Side-chain chemistry of a minibinder against a Rad51-like protein

A surface that mixes exposed aromatic rings with charged side chains poses a double problem: a binder must cover the nonpolar groups while leaving the charges paired or solvated. The site studied here, on a Rad51-like C-terminal domain-containing protein from Chloroflexota, was of this kind. All structures and effects on binding were computed rather than measured, and may be mistaken.

Target sequence: MDGSLQLSPRQLHLVLAPHRAQRQMMTVLTARLAVTGQVRLVDAGNCFDGYGLARQLRQQTSYWQAALERVSVARAFTCYQVETLLTESVSGFSPVLVLNLLDTFYDENVKLSERLRLLEVSLAELRRLCRAASVAVSASLPARGQPGELLEILAGAAGQVWSFEEPQPAEPLRLF

Starting binder, a 74-residue helical minibinder: MLEETLAYLFFMARNMGKDPLAREANEEEFIEILEKLKEGKELTEEEKEKIYKEIEKYNASEEFKEAVREIVER

Modelled complex:
Amino acid sequence: MDGSLQLSPRQLHLVLAPHRAQRQMMTVLTARLAVTGQVRLVDAGNCFDGYGLARQLRQQTSYWQAALERVSVARAFTCYQVETLLTESVSGFSPVLVLNLLDTFYDENVKLSERLRLLEVSLAELRRLCRAASVAVSASLPARGQPGELLEILAGAAGQVWSFEEPQPAEPLRLF
Amino acid sequence: MLEETLAYLFFMARNMGKDPLAREANEEEFIEILEKLKEGKELTEEEKEKIYKEIEKYNASEEFKEAVREIVER
């Protein structure tokens, strides 16, 4: 699993998945991109797995240390910081990956109207970056009680959406 | 395992100044500790504790924590 996540230029890609699946999939995608170029990561929800990335890169190339060094990471812990990091990101050709974008937007200590406003600004900045770079974001479905409008807005802005679920184990005999 | 562990530790150190949570860390001091570790020099208990403190800030997995302990406490 797998090279099926192919990023097209000039559009926003969305990976919808539970946190563990996001972590694994975005690590594989980061590794693939870092083999041949610079990669810019924004970790918006504690999703970056740098140890896993190093191990993935080592499986793909003997030059894995140089590939790891082509990855830059900035972490955000509030939705305000997500917006700031995206606004400060310079346009360029290196791919941009935003990990677990909505995590800080689900924080109920910020009014929903403000979270919606910040998300719209963040999406505008992502669209700006899409003009020159491949851009992907990952996100989880909202948990029970969390607003669905945030995901609806994000999905509406994406040009490609991929949905994944946790792999289910093979089911044993059912006794019911 | 050792090489990936050291590579990620240096990665963390180099990214400290770019991370709002890590801006207050002394990046130069942490790199000096990691160079000692890479060279096989003995670390003080204070230096070991600094490594463990910094990896907690990066929400290290249990696998990574175990790998770090193996090279720090060997």

Binder helix 1 lay across target Tyr51, Arg58 and Trp64, and the following loop reached target Phe77. Helix 3 met target Arg75, while helix 4 approached target Tyr51 and Arg55. Each candidate carried script-chosen swaps in the binder and was compared with the reference, the best design so far.

1. A60G/F64A changed loop residue Ala60, which had no stable target contact, and Phe64 in helix 4, which rested on target Tyr51. The pair was expected to hurt binding and was dropped. Binder Ala64 and Ala67 both met Tyr51, but binder Asp19 lost its salt bridge to target Arg75, and helix 1 lost some packing. Glycine may have loosened the loop, although neither swap was tested alone.

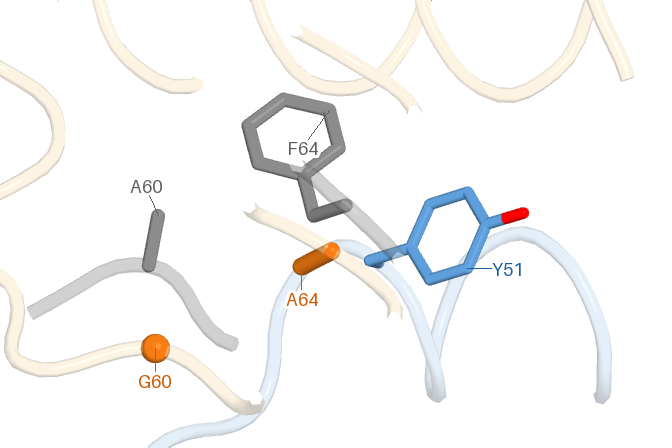
A60G/F64A beside target Tyr51, with old side chains gray, new ones orange and target residues blue. Dashes in these pictures mark polar contacts in a single prediction; the text goes by what most predictions agree on, which may be fewer bonds.

2. E3I/E4F/F64L replaced Phe64, on target Tyr51, and two helix 1 glutamates that formed salt bridges with target Arg58 and touched target Trp64. This candidate was expected to hurt severely and was discarded. It could not be placed reliably on the target, plausibly because nonpolar side chains left the arginine without its charge partners.

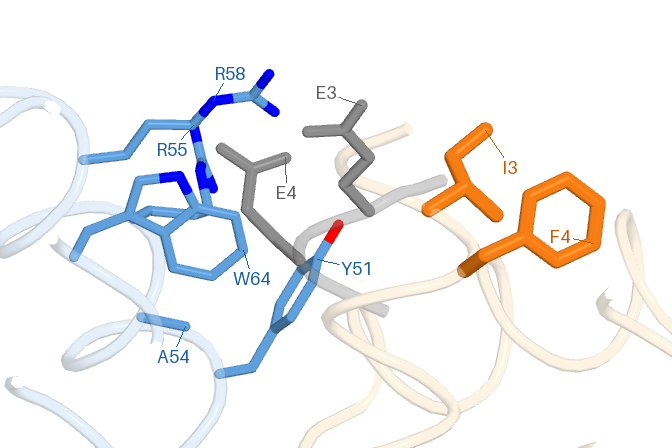
E3I/E4F overlaid near target Tyr51, Arg55, Arg58 and Trp64.

3. M1F/K57V/F64L altered the terminal Met1, which grazed target Tyr51, Phe64, which lay against that ring, and Lys57 in helix 3, whose backbone hydrogen-bonded to target Arg75. Expected to hurt greatly, the swaps were not kept. No dependable binding arrangement emerged. Valine's low helix propensity might have disturbed the backbone bond, but the cause was unresolved.

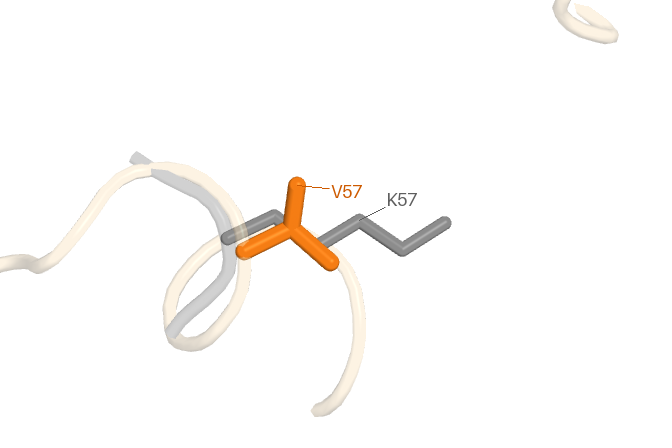
K57V, with no target residue near enough to draw.

4. Y8E/E63D changed Tyr8 in helix 1, which covered target Phe48, Gly50 and Tyr51, and Glu63 in helix 4, which touched Tyr51 and paired with target Arg55. The reference stood, as the combination was expected to hurt badly. Its placement was uncertain. A carboxylate probably suited the aromatic patch poorly, and the shorter aspartate may have fallen short of the arginine.

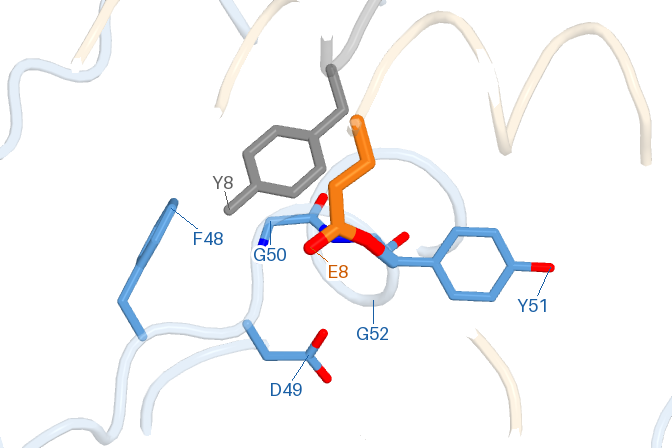
Y8E beside target Phe48, Asp49, Gly50 and Tyr51.

5. Y58L/E63A replaced Tyr58 in helix 3, which leaned on target Arg75, and Glu63, the partner of target Arg55. These swaps were expected to hurt substantially and were set aside. With no trustworthy complex to inspect, the loss of a ring against one arginine and of a charge against the other remained only a plausible explanation.

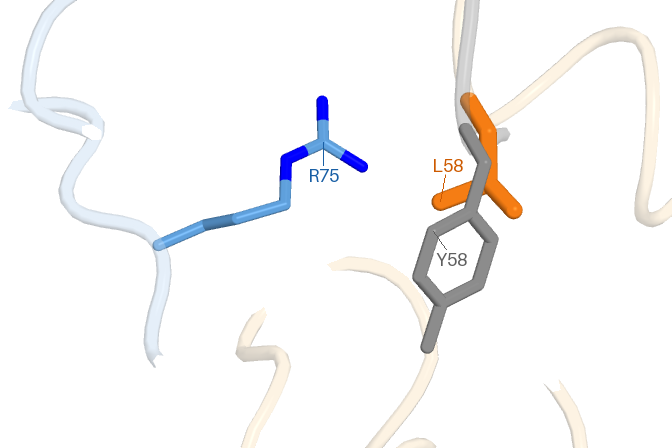
Y58L beside target Arg75.

6. N15Q/L21F/F64A changed Asn15 in helix 1, hydrogen-bonded to the backbone of target Val73, loop residue Leu21, against target Phe77, and Phe64, against target Tyr51. The set was expected to help greatly and became the reference. Phe21 spanned target Phe77, Gln81, Thr84 and Leu85, and binder Ala22 joined it on Phe77. Gln15 only brushed target Val71 and Val73, binder Ala64 and Ala67 met Tyr51, and binder Tyr8 left target Phe48. Broader nonpolar burial by the new ring was a likely contributor, though its share was not isolated.

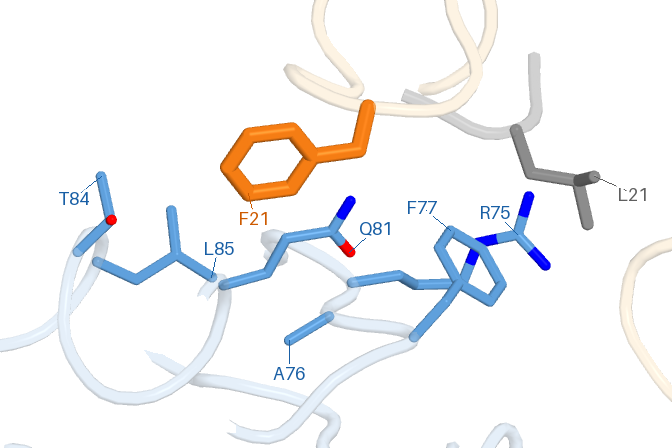
L21F overlaid near target Phe77, Gln81, Thr84 and Leu85.

7. E4W/E63N exchanged the glutamates that paired with target Arg58 and Arg55, respectively. The change was expected to hurt sharply and went no further. Trp4 lay against target Tyr51, Arg55, Arg58 and Trp64, whereas Asn63 scarcely reached the surface. Both salt bridges vanished, as did that of binder Glu3, suggesting that aromatic packing could not replace charge pairing here.

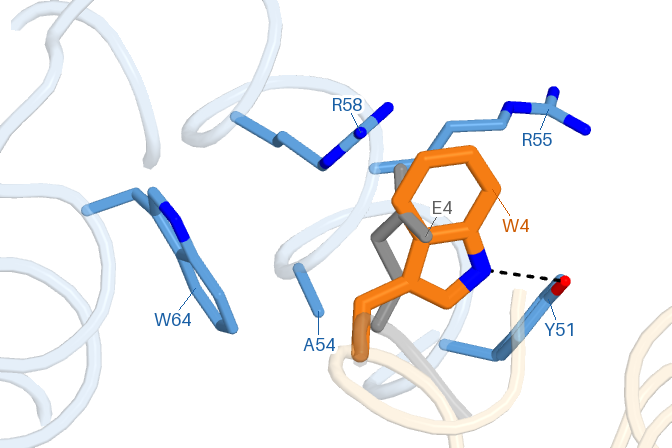
E4W among target Tyr51, Arg55, Arg58 and Trp64.

8. F11R/S61N/A64I altered Phe11 in helix 1, seated on target Phe48, Leu68, Val71 and Val73, loop residue Ser61, which skimmed target Arg23 and Asp49, and Ala64, on target Tyr51. Together they were expected to hurt heavily, so the reference remained. The binder found no convincing position. Burying arginine in a hydrophobic patch was probably costly, although the other swaps may have contributed.

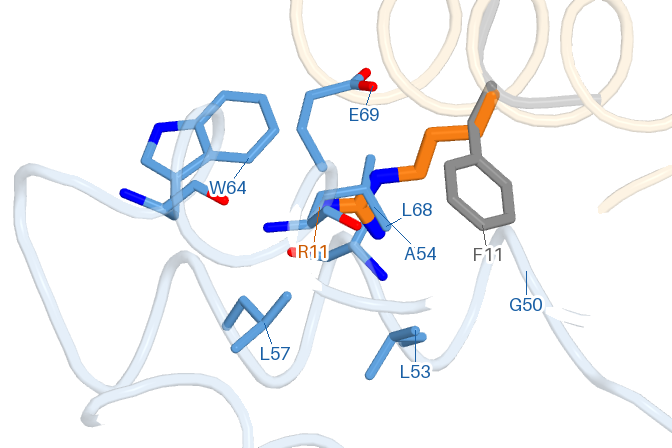
F11R overlaid near target Leu53, Leu57, Trp64, Leu68 and Glu69.

9. Y8F/N59D changed Tyr8, over target Gly50 and Tyr51, and loop residue Asn59, which hydrogen-bonded to the backbone of target Asn46 and, through its own backbone, to target Arg23. This candidate was expected to hurt and was not adopted. Phe8 preserved the packing. Asp59 still hydrogen-bonded to Asn46, but both backbone-mediated bonds were gone, which may have weakened the loop's anchoring.

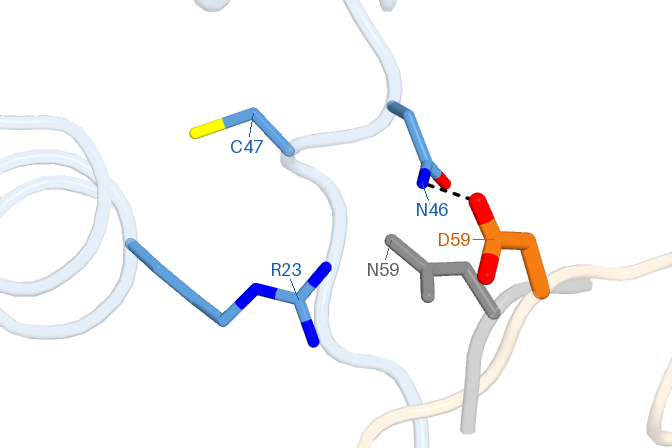
N59D beside target Arg23, Asn46 and Cys47.

10. A60F/E63N replaced Ala60, in glancing contact with target Arg23, and Glu63, which engaged target Tyr51 and Arg55. The pair, expected to hurt severely, was abandoned. Its binding geometry was unresolved. Neutral asparagine could not preserve the salt bridge, and phenylalanine may have crowded the loop.

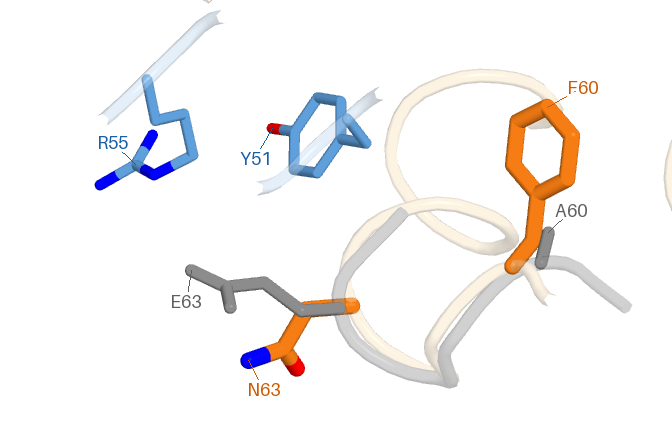
A60F/E63N with target Tyr51 and Arg55.

11. E3M/Y8W/F21W changed Glu3, paired with target Arg58, Tyr8, on target Gly50 and Tyr51, and Phe21, on the patch around target Phe77. The swaps were expected to hurt greatly and were rejected. Both tryptophans retained their predecessors' contacts, and Trp21 added hydrogen bonds to target Gln81 and the backbone of target Arg75. Met3 touched only target Trp64. The lost salt bridge, or the extra ring bulk, may have outweighed the new bonds.

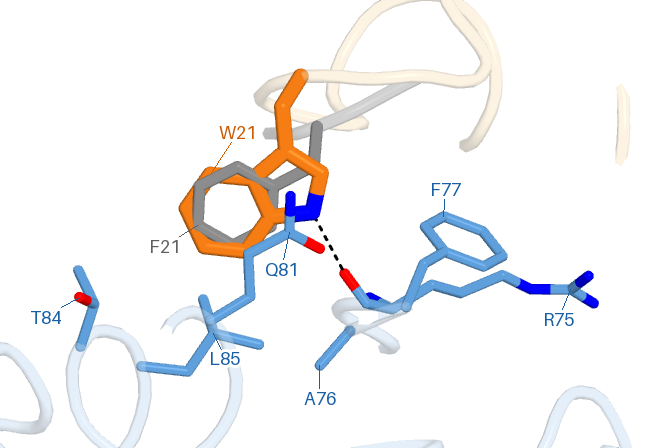
F21W among target Arg75, Phe77, Gln81, Thr84 and Leu85.

12. E4D/Y8F/A64I altered Glu4, which lay along target Ala54 and Arg55 and paired with target Arg58, together with Tyr8 and Ala64, both on target Tyr51. Although it conserved charge, this candidate was expected to hurt badly and was dropped. No reliable interface was obtained. Aspartate may have lacked reach, and β-branched isoleucine may have fitted helix 4 poorly.

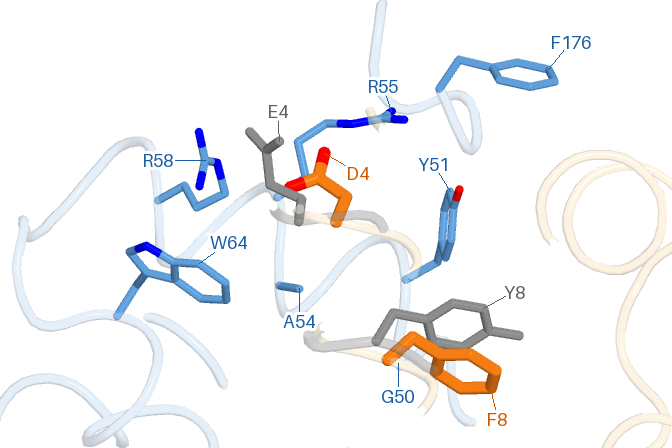
E4D/Y8F near target Gly50, Tyr51, Arg55 and Arg58.

13. E3L/A67V replaced Glu3, against target Arg58 and Trp64, and Ala67 in helix 4, against target Tyr51. The reference was retained because the swaps were expected to hurt substantially. Val67 still met Tyr51, while Leu3 kept Trp64 but lost Arg58. As in candidate 11, this pointed to the missing salt bridge, without excluding crowding by valine.

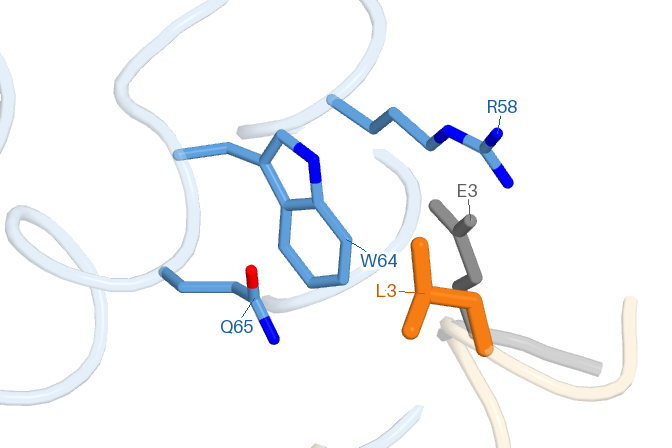
E3L beside target Arg58, Trp64 and Gln65.

14. Y8F/Q15H changed Tyr8, on target Gly50 and Tyr51, and Gln15, which lightly touched target Val71 and Val73. Expected to hurt, the pair was left behind. Phe8 packed as before and His15 lay on Val73, hydrogen-bonding to its backbone, but binder Lys57 lost its bond to target Arg75. These contacts offered no clear explanation, although loss of the tyrosine hydroxyl was shared with candidates 9 and 12.

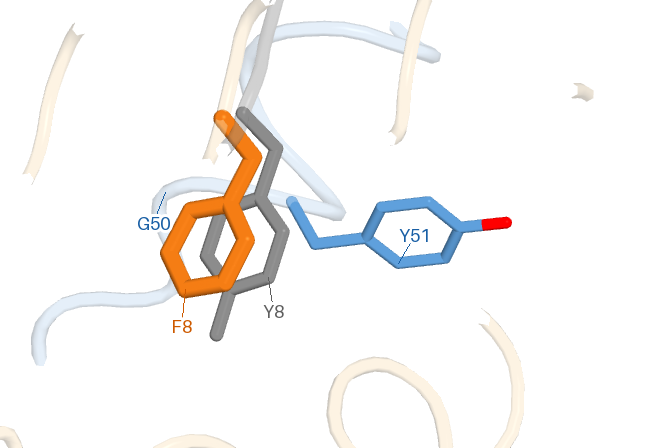
Y8F beside target Gly50 and Tyr51.

15. T5V/E66K altered Thr5 in helix 1, which grazed target Tyr51, and Glu66 in helix 4, which had no lasting target contact. This candidate was expected to help and replaced the reference. Val5 and binder Glu4 now pressed against Tyr51, while Lys66 made no consistent contact and binder Lys57 lost its bond to target Arg75. Exchanging a hydroxyl for a methyl probably suited the aromatic neighbor, though an indirect effect of the charge reversal remained possible.

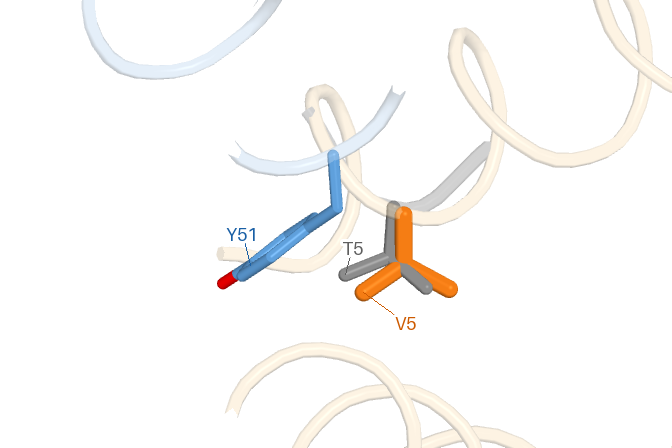
T5V beside target Tyr51.

The best design overall was candidate 15, whose accumulated swaps, T5V/N15Q/L21F/F64A/E66K, were expected to help greatly relative to the start. Its interface was predicted with confidence.

Final sequence: MLEEVLAYLFFMARQMGKDPFAREANEEEFIEILEKLKEGKELTEEEKEKIYKEIEKYNASEEAKKAVREIVER

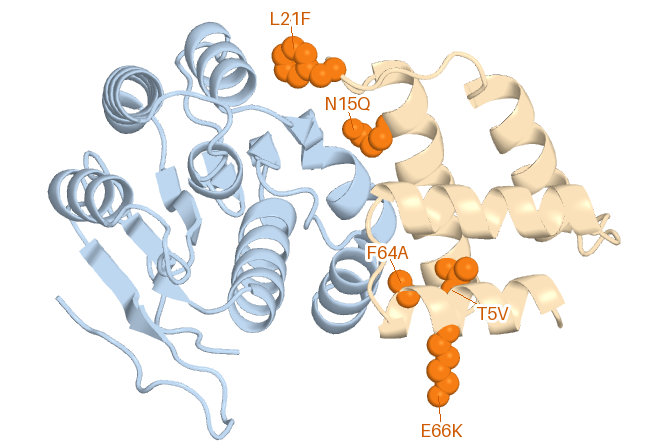
The final complex, with the target pale blue, the binder pale orange and side chains that differ from the start as orange spheres.

Because swaps always came in groups, preferences at single positions remained inferences. The predictions favored glutamates at binder positions 3, 4 and 63, opposite target Arg58 and Arg55, and phenylalanines at 11 and 21, on the patches around target Leu68 and Phe77. Around target Tyr51, they favored binder Tyr8 with compact nonpolar residues at 5, 64 and 67. Binder Tyr58 and Asp19 held target Arg75, binder Arg14 paired with target Glu69, and binder Asn59 hydrogen-bonded to target Arg23 and Asn46. The predictions disfavored combinations that neutralized or shortened the three glutamates, replaced Tyr8, put a charge at 11, or placed leucine or isoleucine at 64. Added nonpolar contact was expected to help only where the glutamate salt bridges survived.